Designing a minibinder against the VPS28 C-terminal domain

An exposed isoleucine, one helical turn from an aspartate, marks this site on the C-terminal domain of Saccharomyces cerevisiae vacuolar protein sorting-associated protein 28 (VPS28). All structures and outcomes here are computed rather than measured, so real binding may differ.

Target sequence: FNAKYVAEATGNFITVMDALKLNYNAKDQLHPLLAELLISINRVTRDDFENRSKLIDWIVRINKLSIGDTLTETQIRELLFDLELAYKSFYALLD

Starting binder sequence: SPKARMIEVLAEKLEEAESPAAAKRLLSKFFDWHMNGGSDEELLEILDGDEDATEVVLEYRRAWLEENA

Co-folded model of the target and the binder:
């Protein structure tokens, strides 16, 4: 594995999850963070792993929001849960 | 930036890992420490007693809290 790319992805996971814990819920706040996270994950591995497709689904869902729209508290909790699972799946693939 | 410096320290620790299993343990422990608001002593242990690396990570958390307080 490439240690620099893995560290970058880990930092991006932390950034998105910290933002969600502070109730950042607007499209303009979340979409750039999630996009950067997915890009950094893809630098580490092209292999499919559990919850990568869920992250893509979240990005698509958020991209469909209008500029003034926000995620609900339930959606924020769901996204946090999906991100925690994605992180664990992400590092489980390291060999 | 504090984030970039933390990423550099984490990359160094991952490069130093003896095995993929050691790297996975580091990533698991570090993430849990950060998400649960772990103590300075816990971080020092996670980073194998490396005081310089520990200070870099703590500076990131402090800077992040200052910006988002």
């Amino acid at each position: 594995f490439n240690a620099k790319y893995v560290a970058e992805a880990t930092g991006n996971f932390i950034t998105v999850m910290d933002a969600l814990k502070l109730n950042y819920n607007a499209k303009d706040q979340l979409h750039p963070l999630l996009a950067e996270l997915l890009i950094s994950i893809n630098r580490v591995t092209r292999d499919d792993f559990e919850n990568r497709s869920k992250l893509i689904d979240w990005i698509v869902r958020i991209n469909k929001l209008s500029i003034g729209d926000t995620l609900t508290e339930t959606q924020i909790r769901e996204l946090l849960f999906d991100l925690e699972l994605a992180y664990k799946s992400f590092y489980a693939l390291l060999d | 930036s504090p984030k970039a410096r933390m990423i550099e320290v984490l990359a160094e620790k991952l490069e130093e890992a003896e095995s993929p299993a050691a790297a996975k343990r580091l990533l698991s422990k570090f993430f849990d420490w950060h998400m649960n608001g772990g103590s300075d002593e816990e971080l020092l242990e996670i980073l194998d007693g490396d005081e310089d690396a520990t200070e870099v990570v703590l500076e990131y958390r402090r800077a992040w809290l200052e910006e988002n307080a």

The 69-residue binder lays helix 2 across target I14, D18, Y87 and Y91. Helix 1 covers the small residues around target A7, and helix 4 reaches target L22 and Y24. Every swap is made in the binder, and each mutant is compared with the parent, the best design so far. Swaps carry forward only when a mutant becomes the parent.

1. What does H34Q's loss of a ring mean in the mutant H34->Q + L44->Y? H34 rests on target I14 and hydrogen-bonds to target D18, while L44, in helix 3, has no lasting contact. The pair is predicted to weaken binding greatly. Q34 only grazes those partners, so the lost packing and hydrogen bond are plausible causes, although Y44 may contribute.

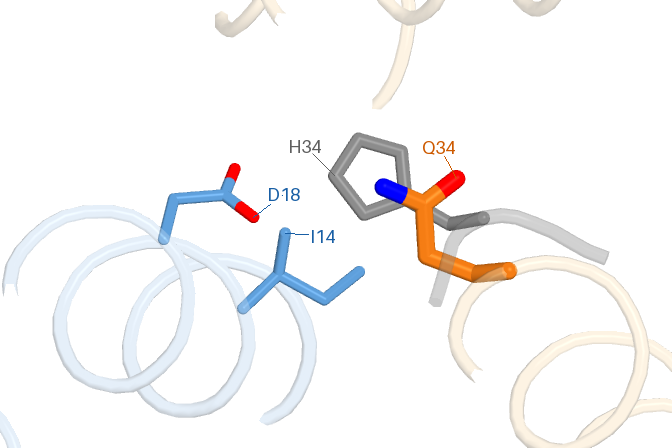
H34->Q near target I14 and D18, with the old side chain gray, the new one orange and target residues blue. Throughout, dashed lines are the polar contacts of just the one model drawn; only those that persist from model to model count as bonds in the text.

2. How does S28->D + F31->Y + N68->H fare? S28 hydrogen-bonds to target Y91, F31 lies against target M17 and Y87, and N68 meets target L22 and Y24. Predicted affinity hardly moves. D28 gives up its hydrogen bond and, along with binder D32, forms a salt bridge to target K88, perhaps an even trade. Y31 and H68 keep the old partners.

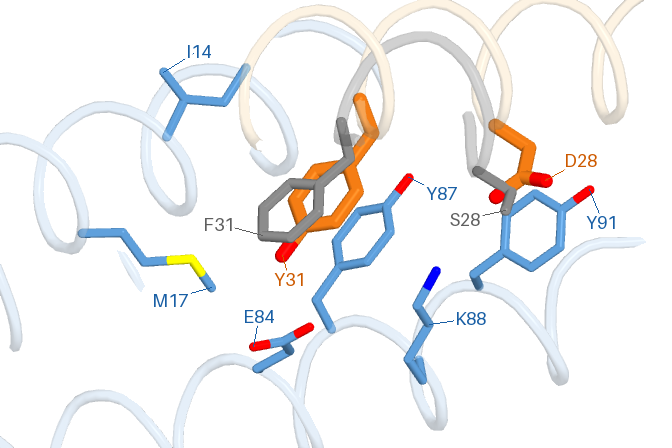
F31->Y + S28->D with target M17, Y87, K88 and Y91.

3. What about just F31->Y + N68->H, facing target M17 and Y87, and target L22 and Y24, respectively? The calculation shows no real preference. Y31 packs much as phenylalanine does, which fits their shared ring, while H68 touches target L22 without the hydrogen bond to target Y24.

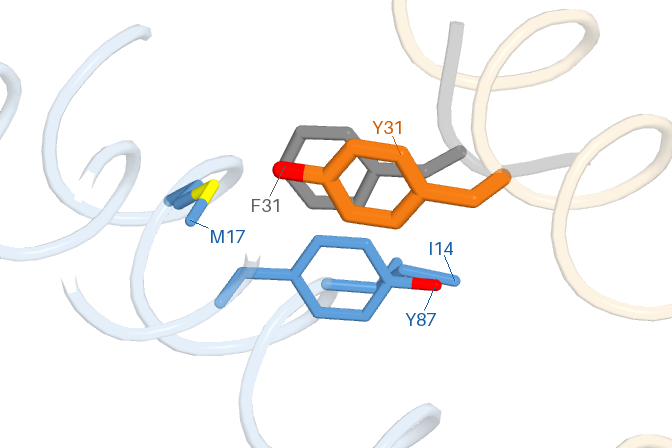
F31->Y beside target I14, M17 and Y87.

4. Does S28->D + F31->Y, at the contacts with target Y91, M17 and Y87, make a difference? Binding is expected to stay about level. D28 still leans on target Y91 but forms no salt bridge this time, suggesting that the link to target K88 is unreliable. Y31 retains only target Y87.

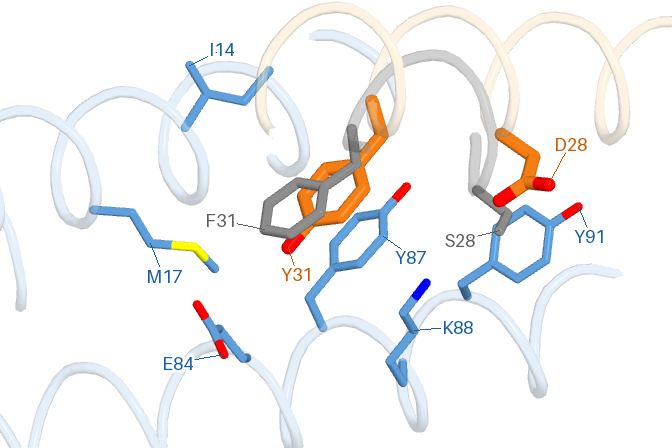
F31->Y + S28->D facing target Y87, K88 and Y91.

5. What follows from P20->K + F31->Y, where P20 touches target D95 and F31 touches target M17 and Y87? The mutant is predicted to bind about as well as the parent. Y31 holds both partners, and K20 adds a hydrogen bond to the backbone of target D95, which may be worth little at an exposed chain end.

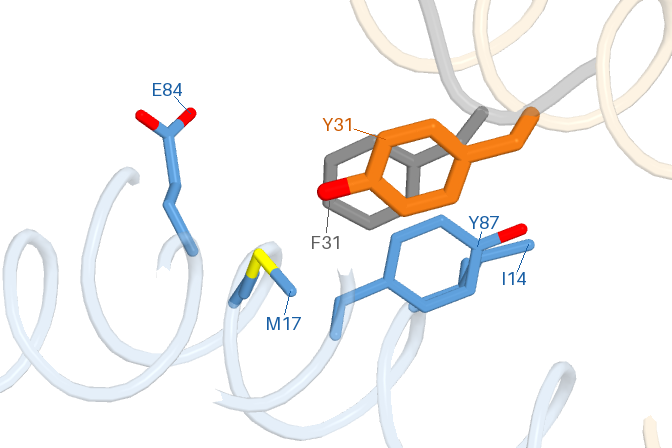
F31->Y among target I14, M17, E84 and Y87.

6. How does helix 2 respond to P20->N + L27->W + H34->K? P20 meets target D95, L27 nestles among target V6, T10 and Y91, and H34 meets target I14 and D18. The calculation strongly disfavors this mutant. It yields no reliable binding arrangement, so new contacts cannot be read. Tryptophan may be too bulky for the leucine's space, but its effect is not isolated.

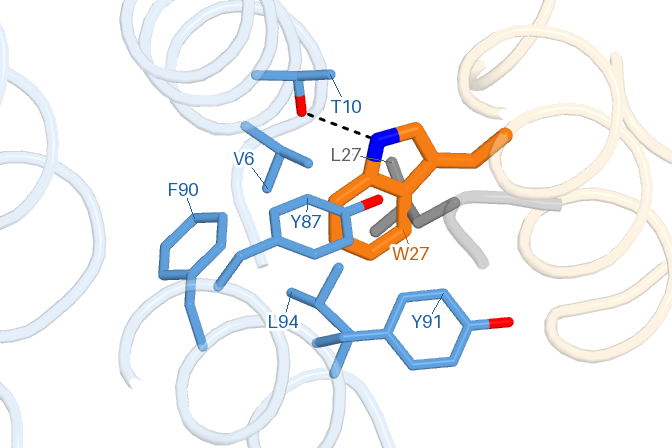
L27->W with target V6, T10, Y87 and Y91.

7. What happens with P20->K + F31->Y + H34->K, where the old residues touch target D95, M17, Y87, I14 and D18? The set is expected to enhance affinity slightly and becomes the parent. K34 stays against target I14 and forms a salt bridge with target D18. Only this swap separates it from mutant 5, so lysine probably helps here by combining a nonpolar stem with a charged tip.

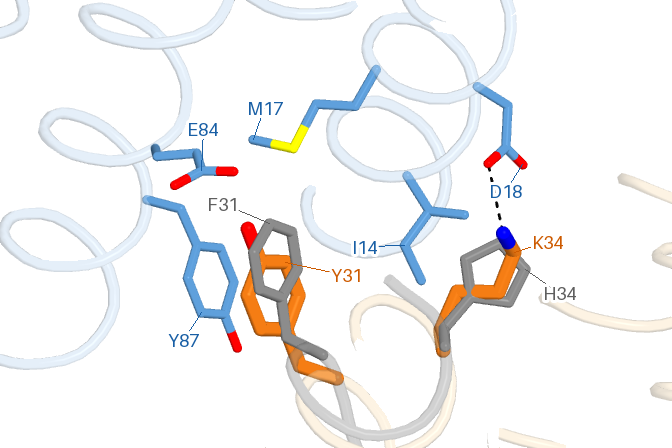
F31->Y + H34->K beside target I14, M17, D18 and Y87.

8. What do the rings of L10->F + S28->F do, given that L10 lies on target A7 and T10, and S28 on target Y91? They are predicted to diminish binding sharply. F10 loses target T10, F28 stays on target Y91, and contacts shift along helix 1. Either ring may be crowding closely packed helices.

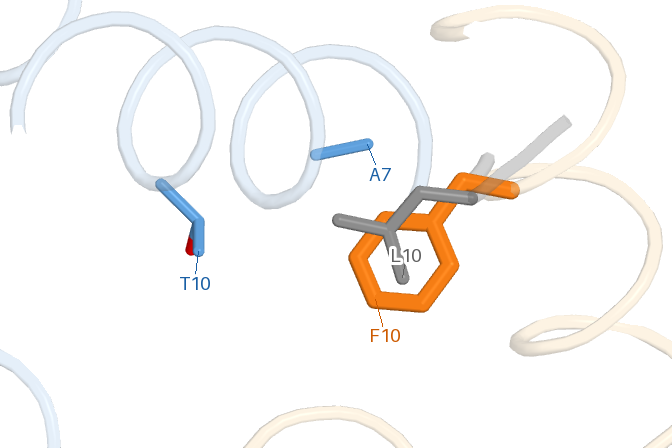
L10->F next to target A7 and T10.

9. How does I7->K + E15->S play out, when I7 covers target A7, E8 and G11, and E15 touches target A3? The pair is expected to reduce affinity. K7 gains a hydrogen bond to target N12 and a salt bridge to target E36 but leaves target A7. S15 scarcely reaches target A3, and binder K3 loses target N12. The new polar links apparently fail to repay these losses.

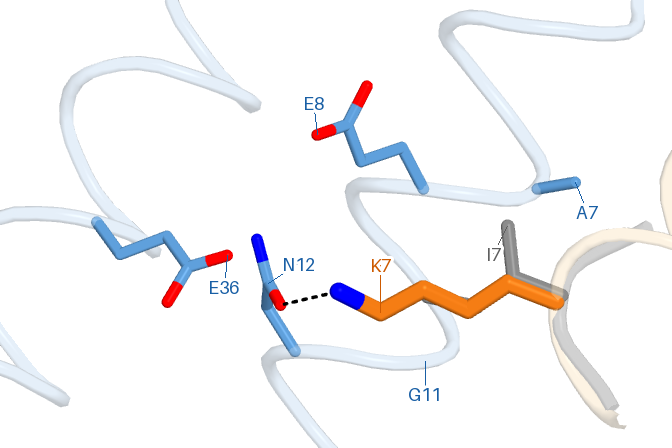
I7->K with target A7, E8, G11, N12 and E36.

10. What comes of K3->L + W64->M? K3 touches target T15 and hydrogen-bonds to target N12, while W64 spreads over target T15, D18, A19, L22 and Y24. Computed binding is essentially unchanged. L3 settles on target G11 and T15, and M64 keeps target D18 and L22, so nonpolar packing may suffice at these edges.

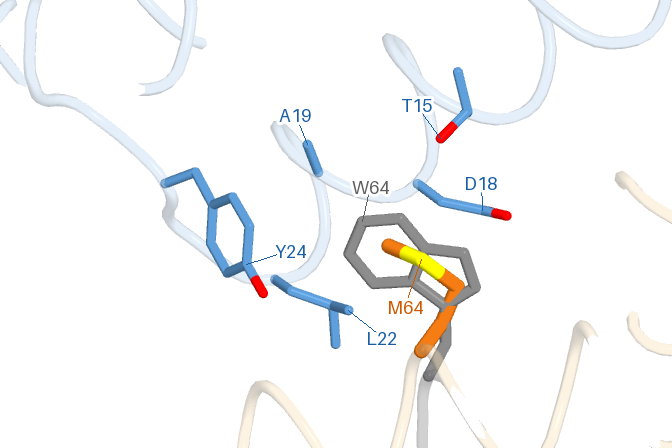
W64->M near target T15, D18, A19, L22 and Y24.

11. And W64->M alone, on that same patch around target L22? The calculation is again indifferent. M64 merely brushes target D18 and L22, which suggests that the broad tryptophan contact contributes less than its size implies.

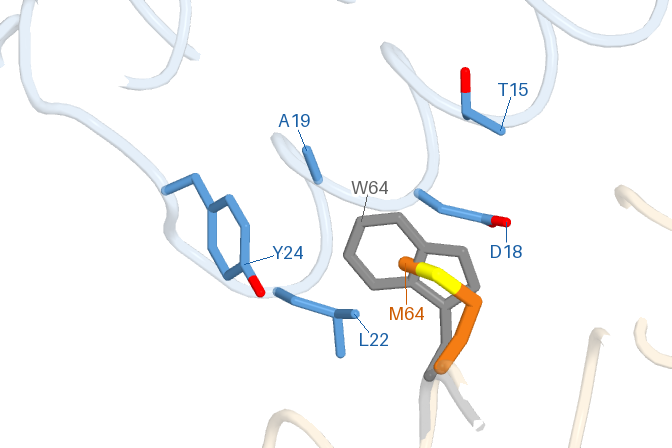
W64->M facing target D18, L22 and Y24.

12. Where does L10->M + W64->M lead, replacing the leucine on target A7 and T10 and the tryptophan around target L22? It is predicted to weaken binding slightly. M10 keeps both partners, and M64 makes only glancing contact. Since W64->M alone is neutral, the likely cost is the more flexible methionine at position 10.

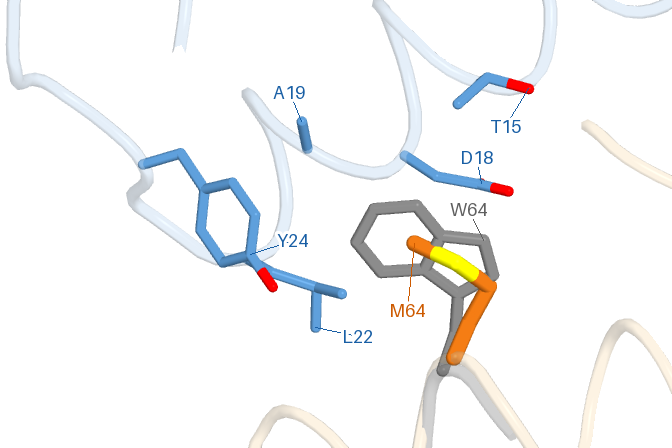
W64->M alongside target D18, A19 and L22.

13. What does N68->H do alone, where asparagine touches target L22 and hydrogen-bonds to target Y24? Expected affinity stays about the same. Histidine preserves both interactions, so either polar side chain seems to serve.

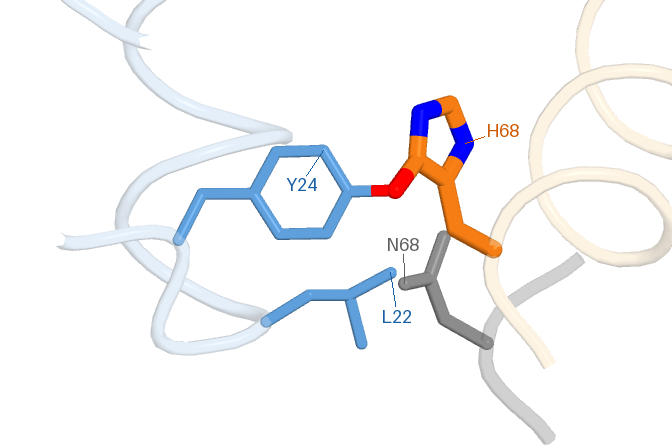
N68->H with target L22 and Y24.

14. What if Y31->F removes the hydroxyl from the ring lying on target M17 and Y87? This reversal is disfavored by the calculation. F31 keeps both partners and adds target I14, so its contacts do not explain the result. Mutants with tyrosine are neutral while binder H34 is present, so the hydroxyl's value may depend on its neighbors.

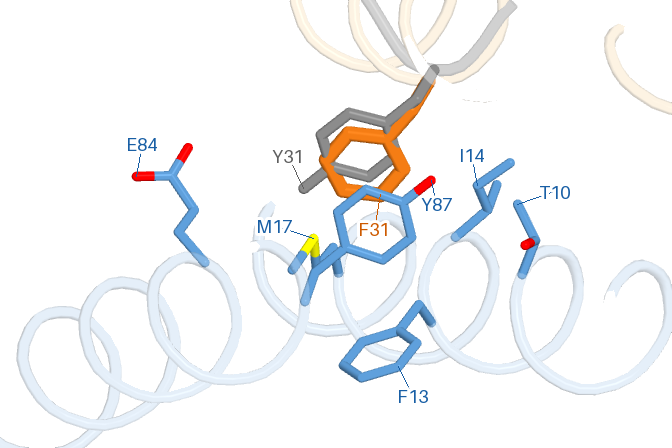
Y31->F among target I14, M17, E84 and Y87.

15. How does M35->Q fare at the end of helix 2, where methionine rests on target I14 and M17? It is predicted to boost binding slightly and becomes the parent. Q35 only skims target I14, M17 and K21, while binder Y31 now reaches target I14. Glutamine may leave the ring more room and suit a partly exposed position.

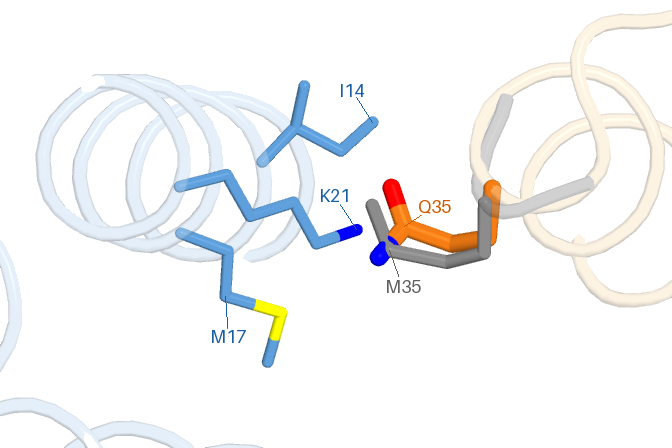
M35->Q beside target I14, M17 and K21.

16. What is the effect of L65->K + A69->Q, in helix 4 and the tail, where neither old residue steadily touches the target? The pair is predicted to strengthen binding and is carried forward. Neither new residue makes lasting contact, but binder K3 gains a salt bridge to target E36 and binder E15 regains target A3. The effect is presumably indirect and cannot be assigned to either swap.

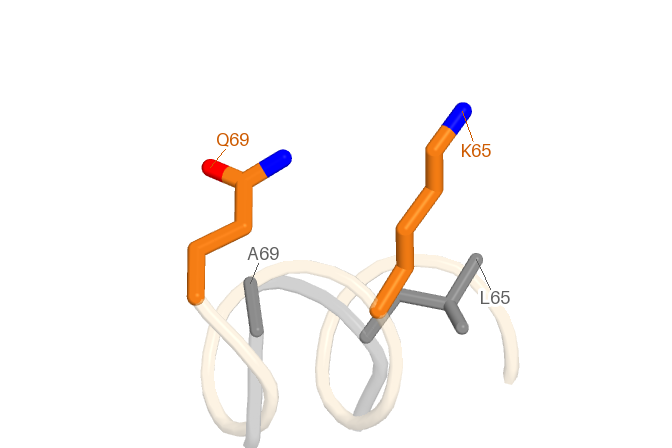
L65->K + A69->Q, with no target residue close enough to draw.

17. What results from E8->D + A22->E + W64->M? E8 in helix 1 and A22 in helix 2 lack steady partners, while W64 covers target D18, A19, L22 and Y24. Predicted binding barely changes, and the parent stays. D8 forms a salt bridge with target K4, M64 nearly loses contact, and E22 remains free. Much as in mutant 2, a peripheral salt bridge seems to add little.

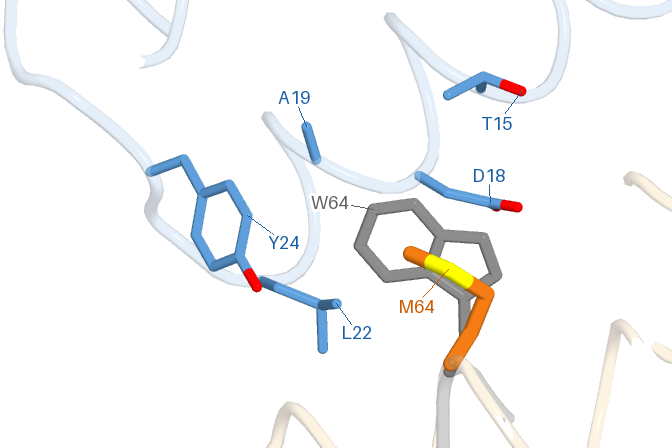
W64->M against target D18, A19, L22 and Y24.

The best design overall is mutant 16, which carries P20->K + F31->Y + H34->K + M35->Q + L65->K + A69->Q. It has a confidently modelled interface and is predicted to bind far better than the starting design.

Final binder sequence: SPKARMIEVLAEKLEEAESKAAAKRLLSKFYDWKQNGGSDEELLEILDGDEDATEVVLEYRRAWKEENQ

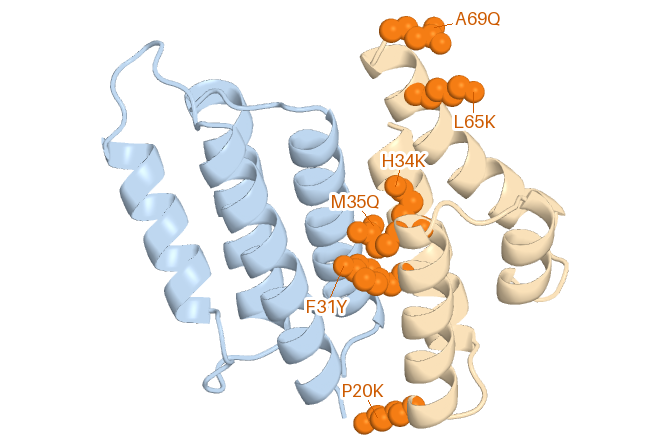
The whole final complex, with the target pale blue, the binder pale orange and side chains that differ from the start as orange spheres.

The predictions favor a binder that covers target I14 and pairs with the acids nearby. Lysine suits binder position 34, where it reaches target D18. With that lysine present, tyrosine is preferred at 31, and in the final model it lies on target I14 and Y87 and hydrogen-bonds to target E84. Glutamine is slightly favored at 35, as, more clearly, is the polar pair at 65 and 69.

Binder I7, L10 and L27 supply aliphatic packing over target A7, T10 and Y91, and the predictions favor keeping them, while positions 3, 20, 64 and 68 appear more tolerant. The swaps to avoid, each tested only alongside others, are large rings at 10, 27 or 28, methionine at 10, lysine at 7 with serine at 15, and glutamine at 34.